An antibody interface with ferrous iron transport protein A

A protein surface that mixes lysines and glutamates with hydrophobic side chains poses a double problem: a binder must cover the nonpolar groups without leaving nearby charges stripped of water and unpaired. Ferrous iron transport protein A from Eubacteriales presented such a site, spread over helix, strands and loops. The binder was an antibody Fv, with its heavy and light chains each numbered sequentially. All structures and outcomes described here came from computational prediction, not measurement.

Target sequence: MPLIMAETGKCYTVKEIRGGKEAKHRLEKLGFVEGAAIEIISRQGGNTIVKVFECRVAIGAGMATKIIV

Starting design: VH: EVQLVESGGGLVKPGGSLKLSCAASGFDFEDHIMSWVRQTPEKRLEWVAMIMPDGSRIYYPDSVKGRFTISRDNAKNTLYLQMSSLRSEDTAMYYCARYISSDKEEYWGQGTLVTVSS VL: DIQMTQSPASQSASLGESVTITCLASQTISDALAWYQQKPGKSPQLLIYAADTLVDGVPSRFSGSGSGTKFSFKISSLQAEDFVSYYCQQMFSIPFTFGGGTKLEIK

In the starting model, heavy Ile33, Met50, Met52 and Tyr59 and light Phe96 surrounded target Phe53. The light chain also lay along target Cys11, Thr13 and Lys15, while the heavy chain reached the helix bearing Lys24, His25, Glu28 and Lys29. Each mutant was made from the current lead, initially this design, and compared with it. Below, binder residues are marked heavy or light, and unmarked residues belong to the target.

1. With light A50Y in place, the binder was predicted to bind far worse. Light Ala50, in CDR-L2, had rested against Thr13 and Lys15. The mutant could not be placed with confidence, so its contacts were unknown. A phenol ring may simply have been too large for a space that suited a methyl group.

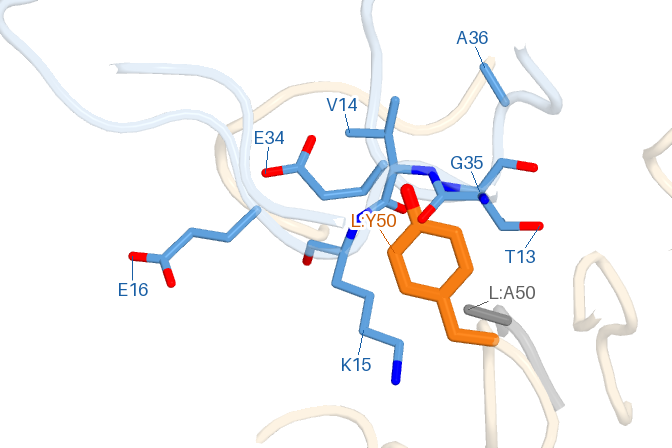
Light A50Y, laid onto the earlier design's pose near target Thr13 and Lys15, with the old side chain gray, the new one orange and target residues blue. Here and below, any dashes link polar atoms that lie close in one sampled model; some don't hold up in repeat predictions, and the text doesn't count them.

2. The modelled interface for light D31N+Y49D was far poorer than that of the current lead. Light Asp31 in CDR-L1 had hydrogen-bonded to Thr13. Light Tyr49, a framework residue, had bonded to the Lys15 backbone and lain against Lys15 and Glu34. No reliable pose emerged. Trading that ring for a short acid near Glu34 was a plausible cost, although the two substitutions could not be separated.

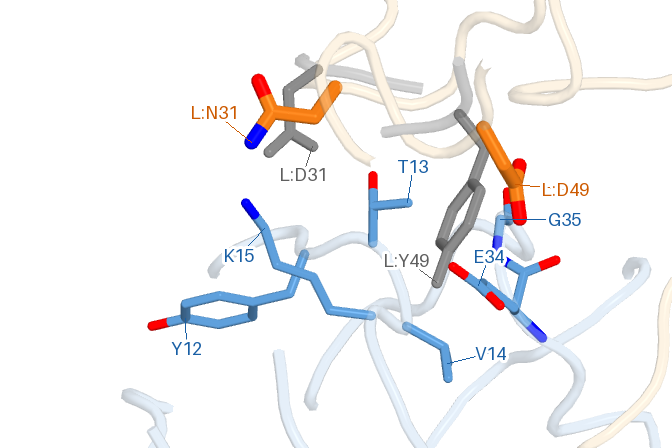
Light D31N+Y49D beside target Thr13, Lys15 and Glu34.

3. Heavy P53A+I100P performed much like the current lead in the prediction. Heavy Pro53 in CDR-H2 had leaned on Lys29, whereas alanine made no lasting contact. In CDR-H3, heavy Ile100 had packed against Glu34, but proline only grazed it and Val33, and the backbone hydrogen bond from heavy Ser102 to Glu34 disappeared. These contacts seemed dispensable, but the substitutions were not kept.

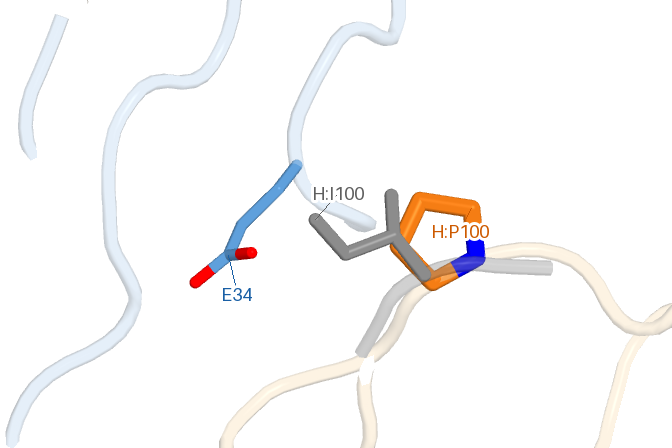
Heavy I100P beside target Glu34.

4. Carrying heavy R57W+S101L, the binder was expected to bind far more weakly. Heavy Arg57 in CDR-H2 had hydrogen-bonded to the backbone of Leu30 and Val52 and lain against Cys55; heavy Ser101 had only brushed Glu28 and Glu34. The mutant's position on the target was uncertain. Tryptophan cannot reproduce the several hydrogen bonds of a guanidinium group, and leucine offers little to two carboxylates, so either could have contributed.

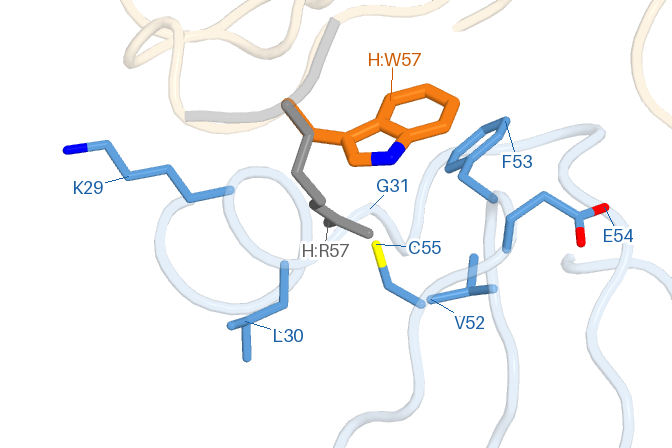
Heavy R57W near target Leu30, Val52 and Cys55.

5. For heavy M52Q + light S30M, the computed interface fell far below that of the current lead. Heavy Met52 in CDR-H2 had packed on Phe53, while the more polar glutamine only skimmed Lys29, Gly31 and Phe53. Light Met30 in CDR-L1 pressed against Cys11 and Tyr12, where serine had scarcely reached Cys11. However, light Ala50 lost Thr13 and light Phe92 lost Cys11. Poorer cover of Phe53, a displaced light chain, or both may have been responsible.

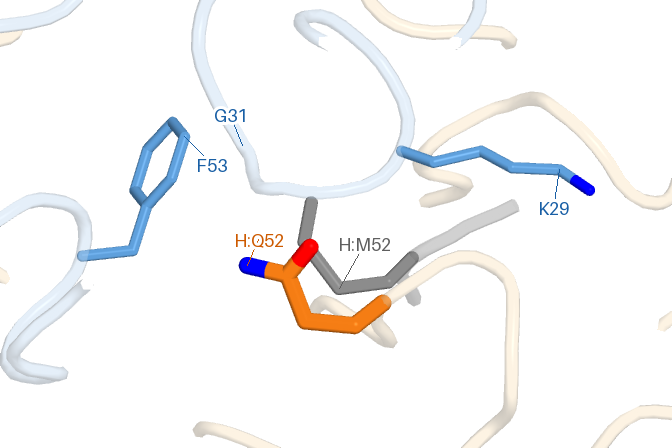
Heavy M52Q near target Lys29, Gly31 and Phe53.

6. Light S30D was predicted to perform about as well as the current lead. Aspartate, like serine, made only glancing contact with Cys11, and elsewhere heavy Ser102 lost its backbone hydrogen bond to Glu28. This peripheral position apparently accepted a charge without benefiting from it, and serine was retained.

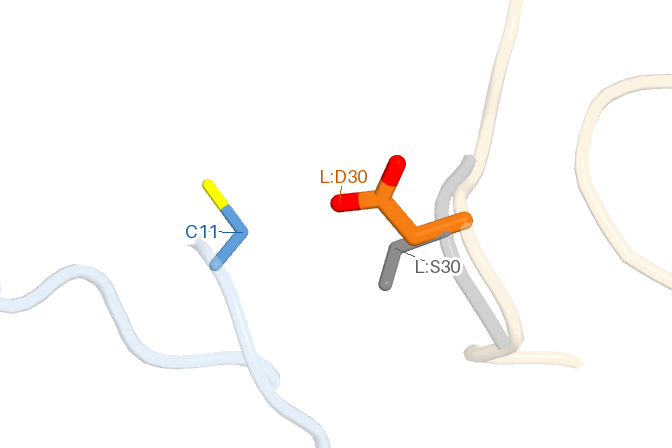
Light S30D beside target Cys11.

7. With light D31N+I94L, predicted binding was worse. Light Asn31 preserved the hydrogen bond to Thr13, and light Leu94 in CDR-L3 packed on Glu54 as isoleucine had. Both substitutions were conservative, and the contacts did not explain the decline.

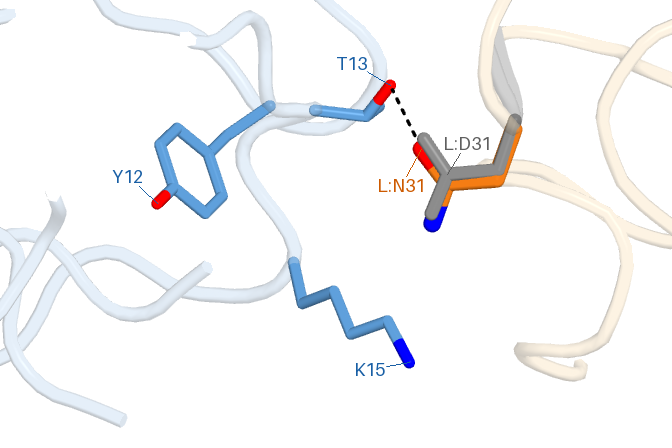
Light D31N near target Tyr12, Thr13 and Lys15.

8. The interface modelled for heavy P53D + light D31L was far inferior to that of the current lead. Heavy Asp53 still lay against Lys29 but formed no salt bridge with it. Light Leu31 could not hydrogen-bond to Thr13 and made only slight contact with Thr13 and Lys15. An unpaired acid, the loss of proline's rigidity, or a bulky nonpolar group at a polar edge might each have played a part.

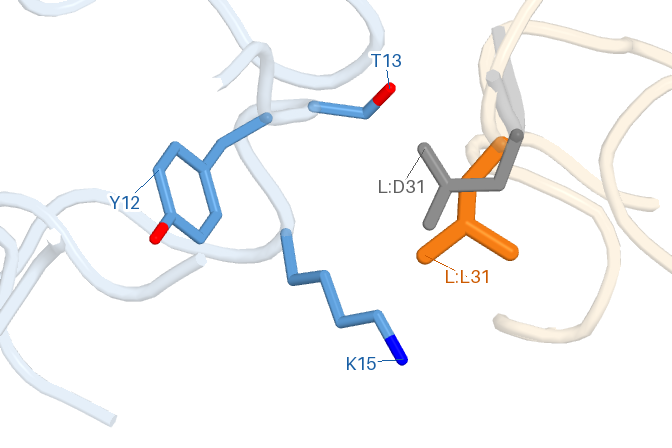
Light D31L near target Tyr12, Thr13 and Lys15.

9. Heavy I33P+M50F underperformed the current lead in the prediction. Heavy Ile33 in CDR-H1 had spanned Val33 and Phe53, whereas proline reached only Val33. Heavy Phe50 in CDR-H2 kept methionine's contact with Phe53, but heavy Tyr59 shifted its packing from Phe53 to Glu54. Heavy Asp31 gained packing and a salt bridge with Lys29, which apparently did not compensate for the thinner enclosure of Phe53.

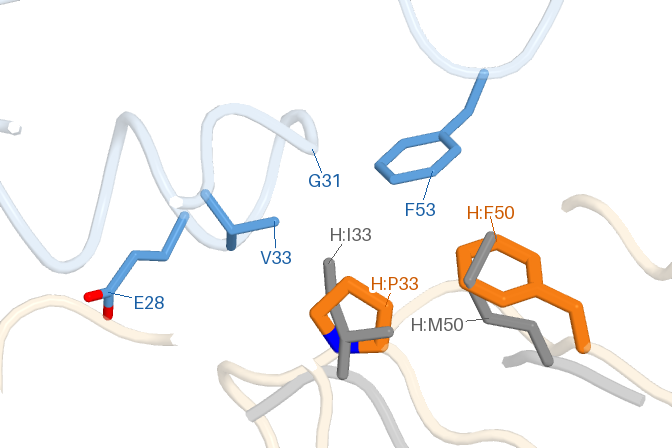
Heavy I33P+M50F near target Val33 and Phe53.

10. With light Y49I alone, the binder was expected to bind less well. Isoleucine packed on Glu34 and Gly35 but gave up tyrosine's packing and backbone hydrogen bond at Lys15. The salt bridge from light Asp52 to Lys15 also went, as did the backbone bond from heavy Ser102 to Glu34, although heavy Asp31 paired with Lys29. Together with mutant 2, this suggested that tyrosine's reach and hydroxyl group helped secure Lys15.

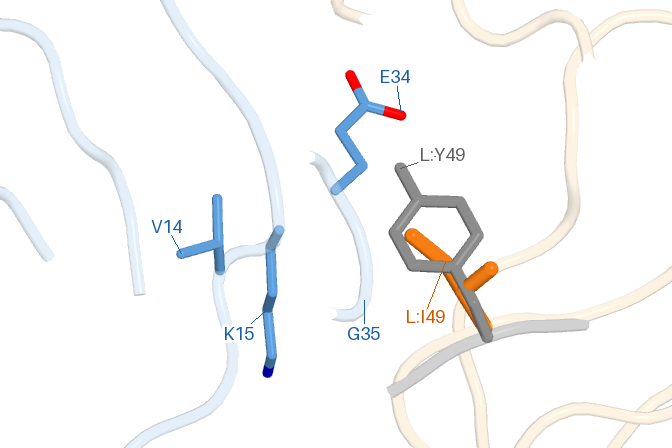
Light Y49I near target Lys15, Glu34 and Gly35.

11. The computed interface for heavy M50Y was poorer than that of the current lead. Tyrosine packed on Phe53 just as methionine had, so the contacts offered no explanation. Since mutant 9 also placed a ring here and also declined, a flexible chain may have fitted this crowded spot better than a rigid aromatic group.

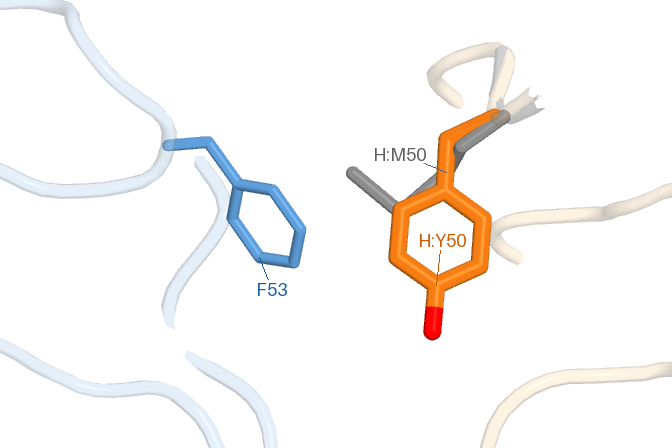
Heavy M50Y beside target Phe53.

12. Heavy D31Y+M52F was predicted to outperform the current lead, and replaced it. Heavy Tyr31 in CDR-H1 gave up aspartate's hydrogen bond to His25 but packed on both His25 and Lys29. Heavy Phe52 kept Phe53 and added Gly31, whose lack of a side chain lets a flat ring approach closely. Heavy Ile33 gained packing and a backbone hydrogen bond at Glu28, while heavy Ser102 lost its bond to Glu28 and reached Ile17. Broader packing probably helped, though neither substitution could be credited alone.

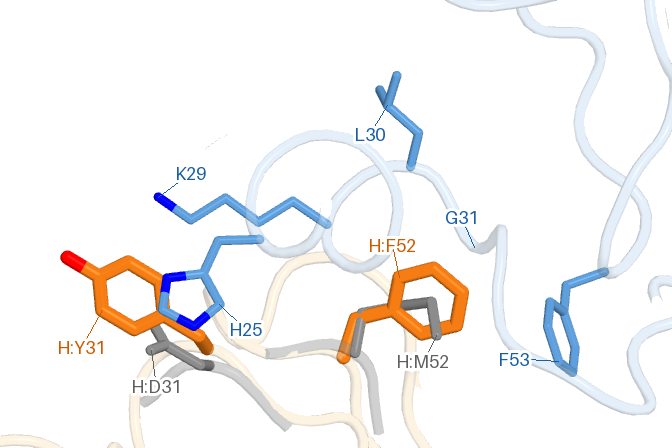
Heavy D31Y+M52F near target His25, Lys29, Gly31 and Phe53.

13. Adding heavy Y99R improved predicted binding, and this mutant became the current lead. Heavy Tyr99 in CDR-H3 had touched Val33 in the starting design but had no steady contact after the substitutions of mutant 12. Arginine restored packing on Val33, while heavy Ser102 lost Ile17. Its long, flexible chain probably fitted the space better. The positive charge may also have suited nearby Glu34, but no salt bridge was seen.

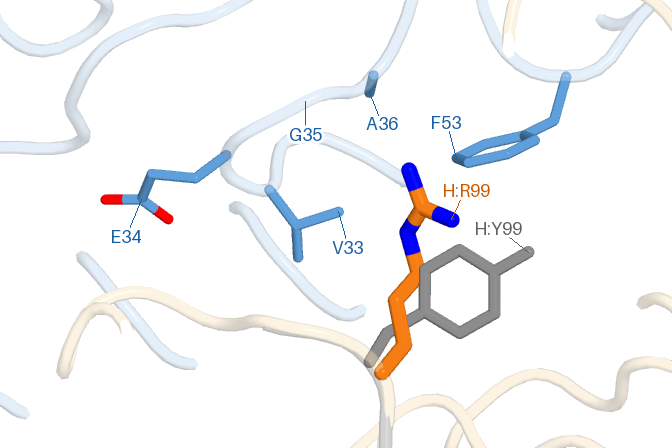
Heavy Y99R near target Val33, Glu34 and Phe53.

14. The modelled interface for light I94N was about equal to that of the current lead. Isoleucine had packed on Glu54, which asparagine hardly reached. That contact therefore seemed to contribute little, although this left the decline of mutant 7, with leucine here, unexplained. Isoleucine was retained.

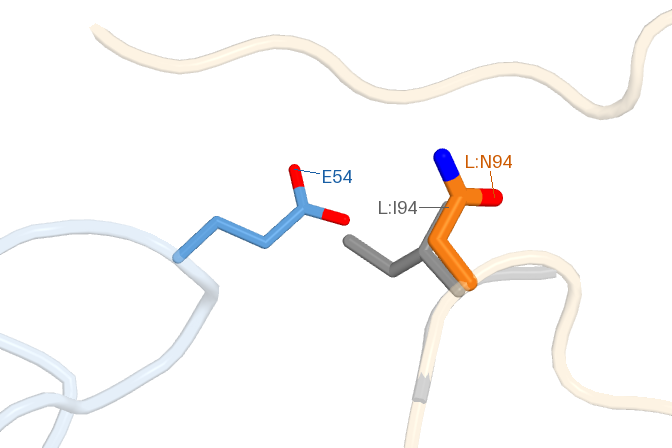
Light I94N beside target Glu54.

15. Heavy R99K + light D31G surpassed the current lead in the prediction, and both substitutions were kept. Heavy Lys99 packed on Phe53 as well as Val33, and heavy Arg57 gained a hydrogen bond to the Phe53 backbone. Light Gly31 gave up the hydrogen bond to Thr13 and stayed only loosely in touch with it, so that bond was evidently not essential. The slimmer lysine may have allowed a closer fit, but its share could not be separated from that of glycine.

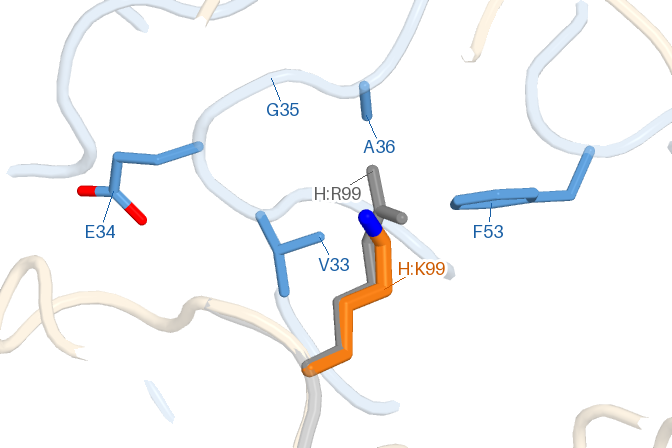
Heavy R99K near target Val33, Glu34 and Phe53.

Mutant 15 was the best design overall, differing from the start by heavy D31Y+M52F+Y99K + light D31G. It was predicted to bind far better than the starting design, and its interface was modelled with confidence.

Final design: VH: EVQLVESGGGLVKPGGSLKLSCAASGFDFEYHIMSWVRQTPEKRLEWVAMIFPDGSRIYYPDSVKGRFTISRDNAKNTLYLQMSSLRSEDTAMYYCARKISSDKEEYWGQGTLVTVSS VL: DIQMTQSPASQSASLGESVTITCLASQTISGALAWYQQKPGKSPQLLIYAADTLVDGVPSRFSGSGSGTKFSFKISSLQAEDFVSYYCQQMFSIPFTFGGGTKLEIK

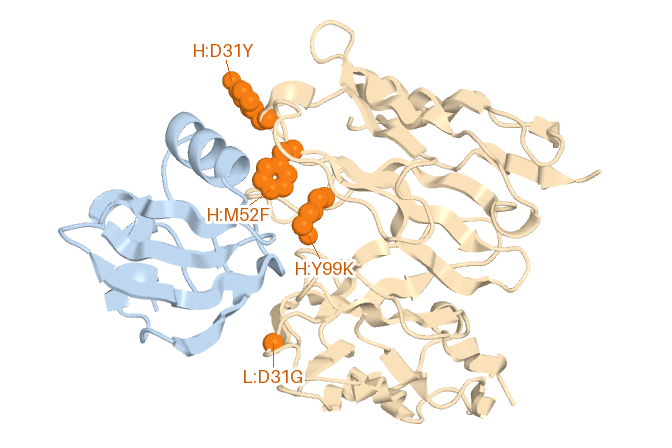
The final complex, with the target pale blue, the binder pale orange and the side chains that differ from the start as orange spheres.

The predictions favored, above all, close cover of target Phe53 and Val33. Heavy Ile33, Met50, Phe52, Tyr59 and Lys99 and light Phe96 supplied it. A flexible methionine was preferred at heavy 50, and a long basic side chain at heavy 99. Aromatic rings at heavy 31 and 52, introduced together, extended the packing over His25, Lys29 and Gly31.

Around this core, the favored designs kept heavy Arg57 bonded to the target backbone at Leu30, Val52 and Phe53. They held Lys15 with light Tyr49 and Asp52, and kept a small alanine at light 50 against Thr13. Light 31 could be as small as glycine, while aspartate at light 30 and asparagine at light 94 made little difference.

The predictions argued against rings at heavy 50 or light 50, and against replacing light Tyr49. Glutamine at heavy 52, tryptophan at heavy 57, proline at heavy 33 and asparagine or leucine at light 31 also warranted caution, although each was tested only alongside another substitution.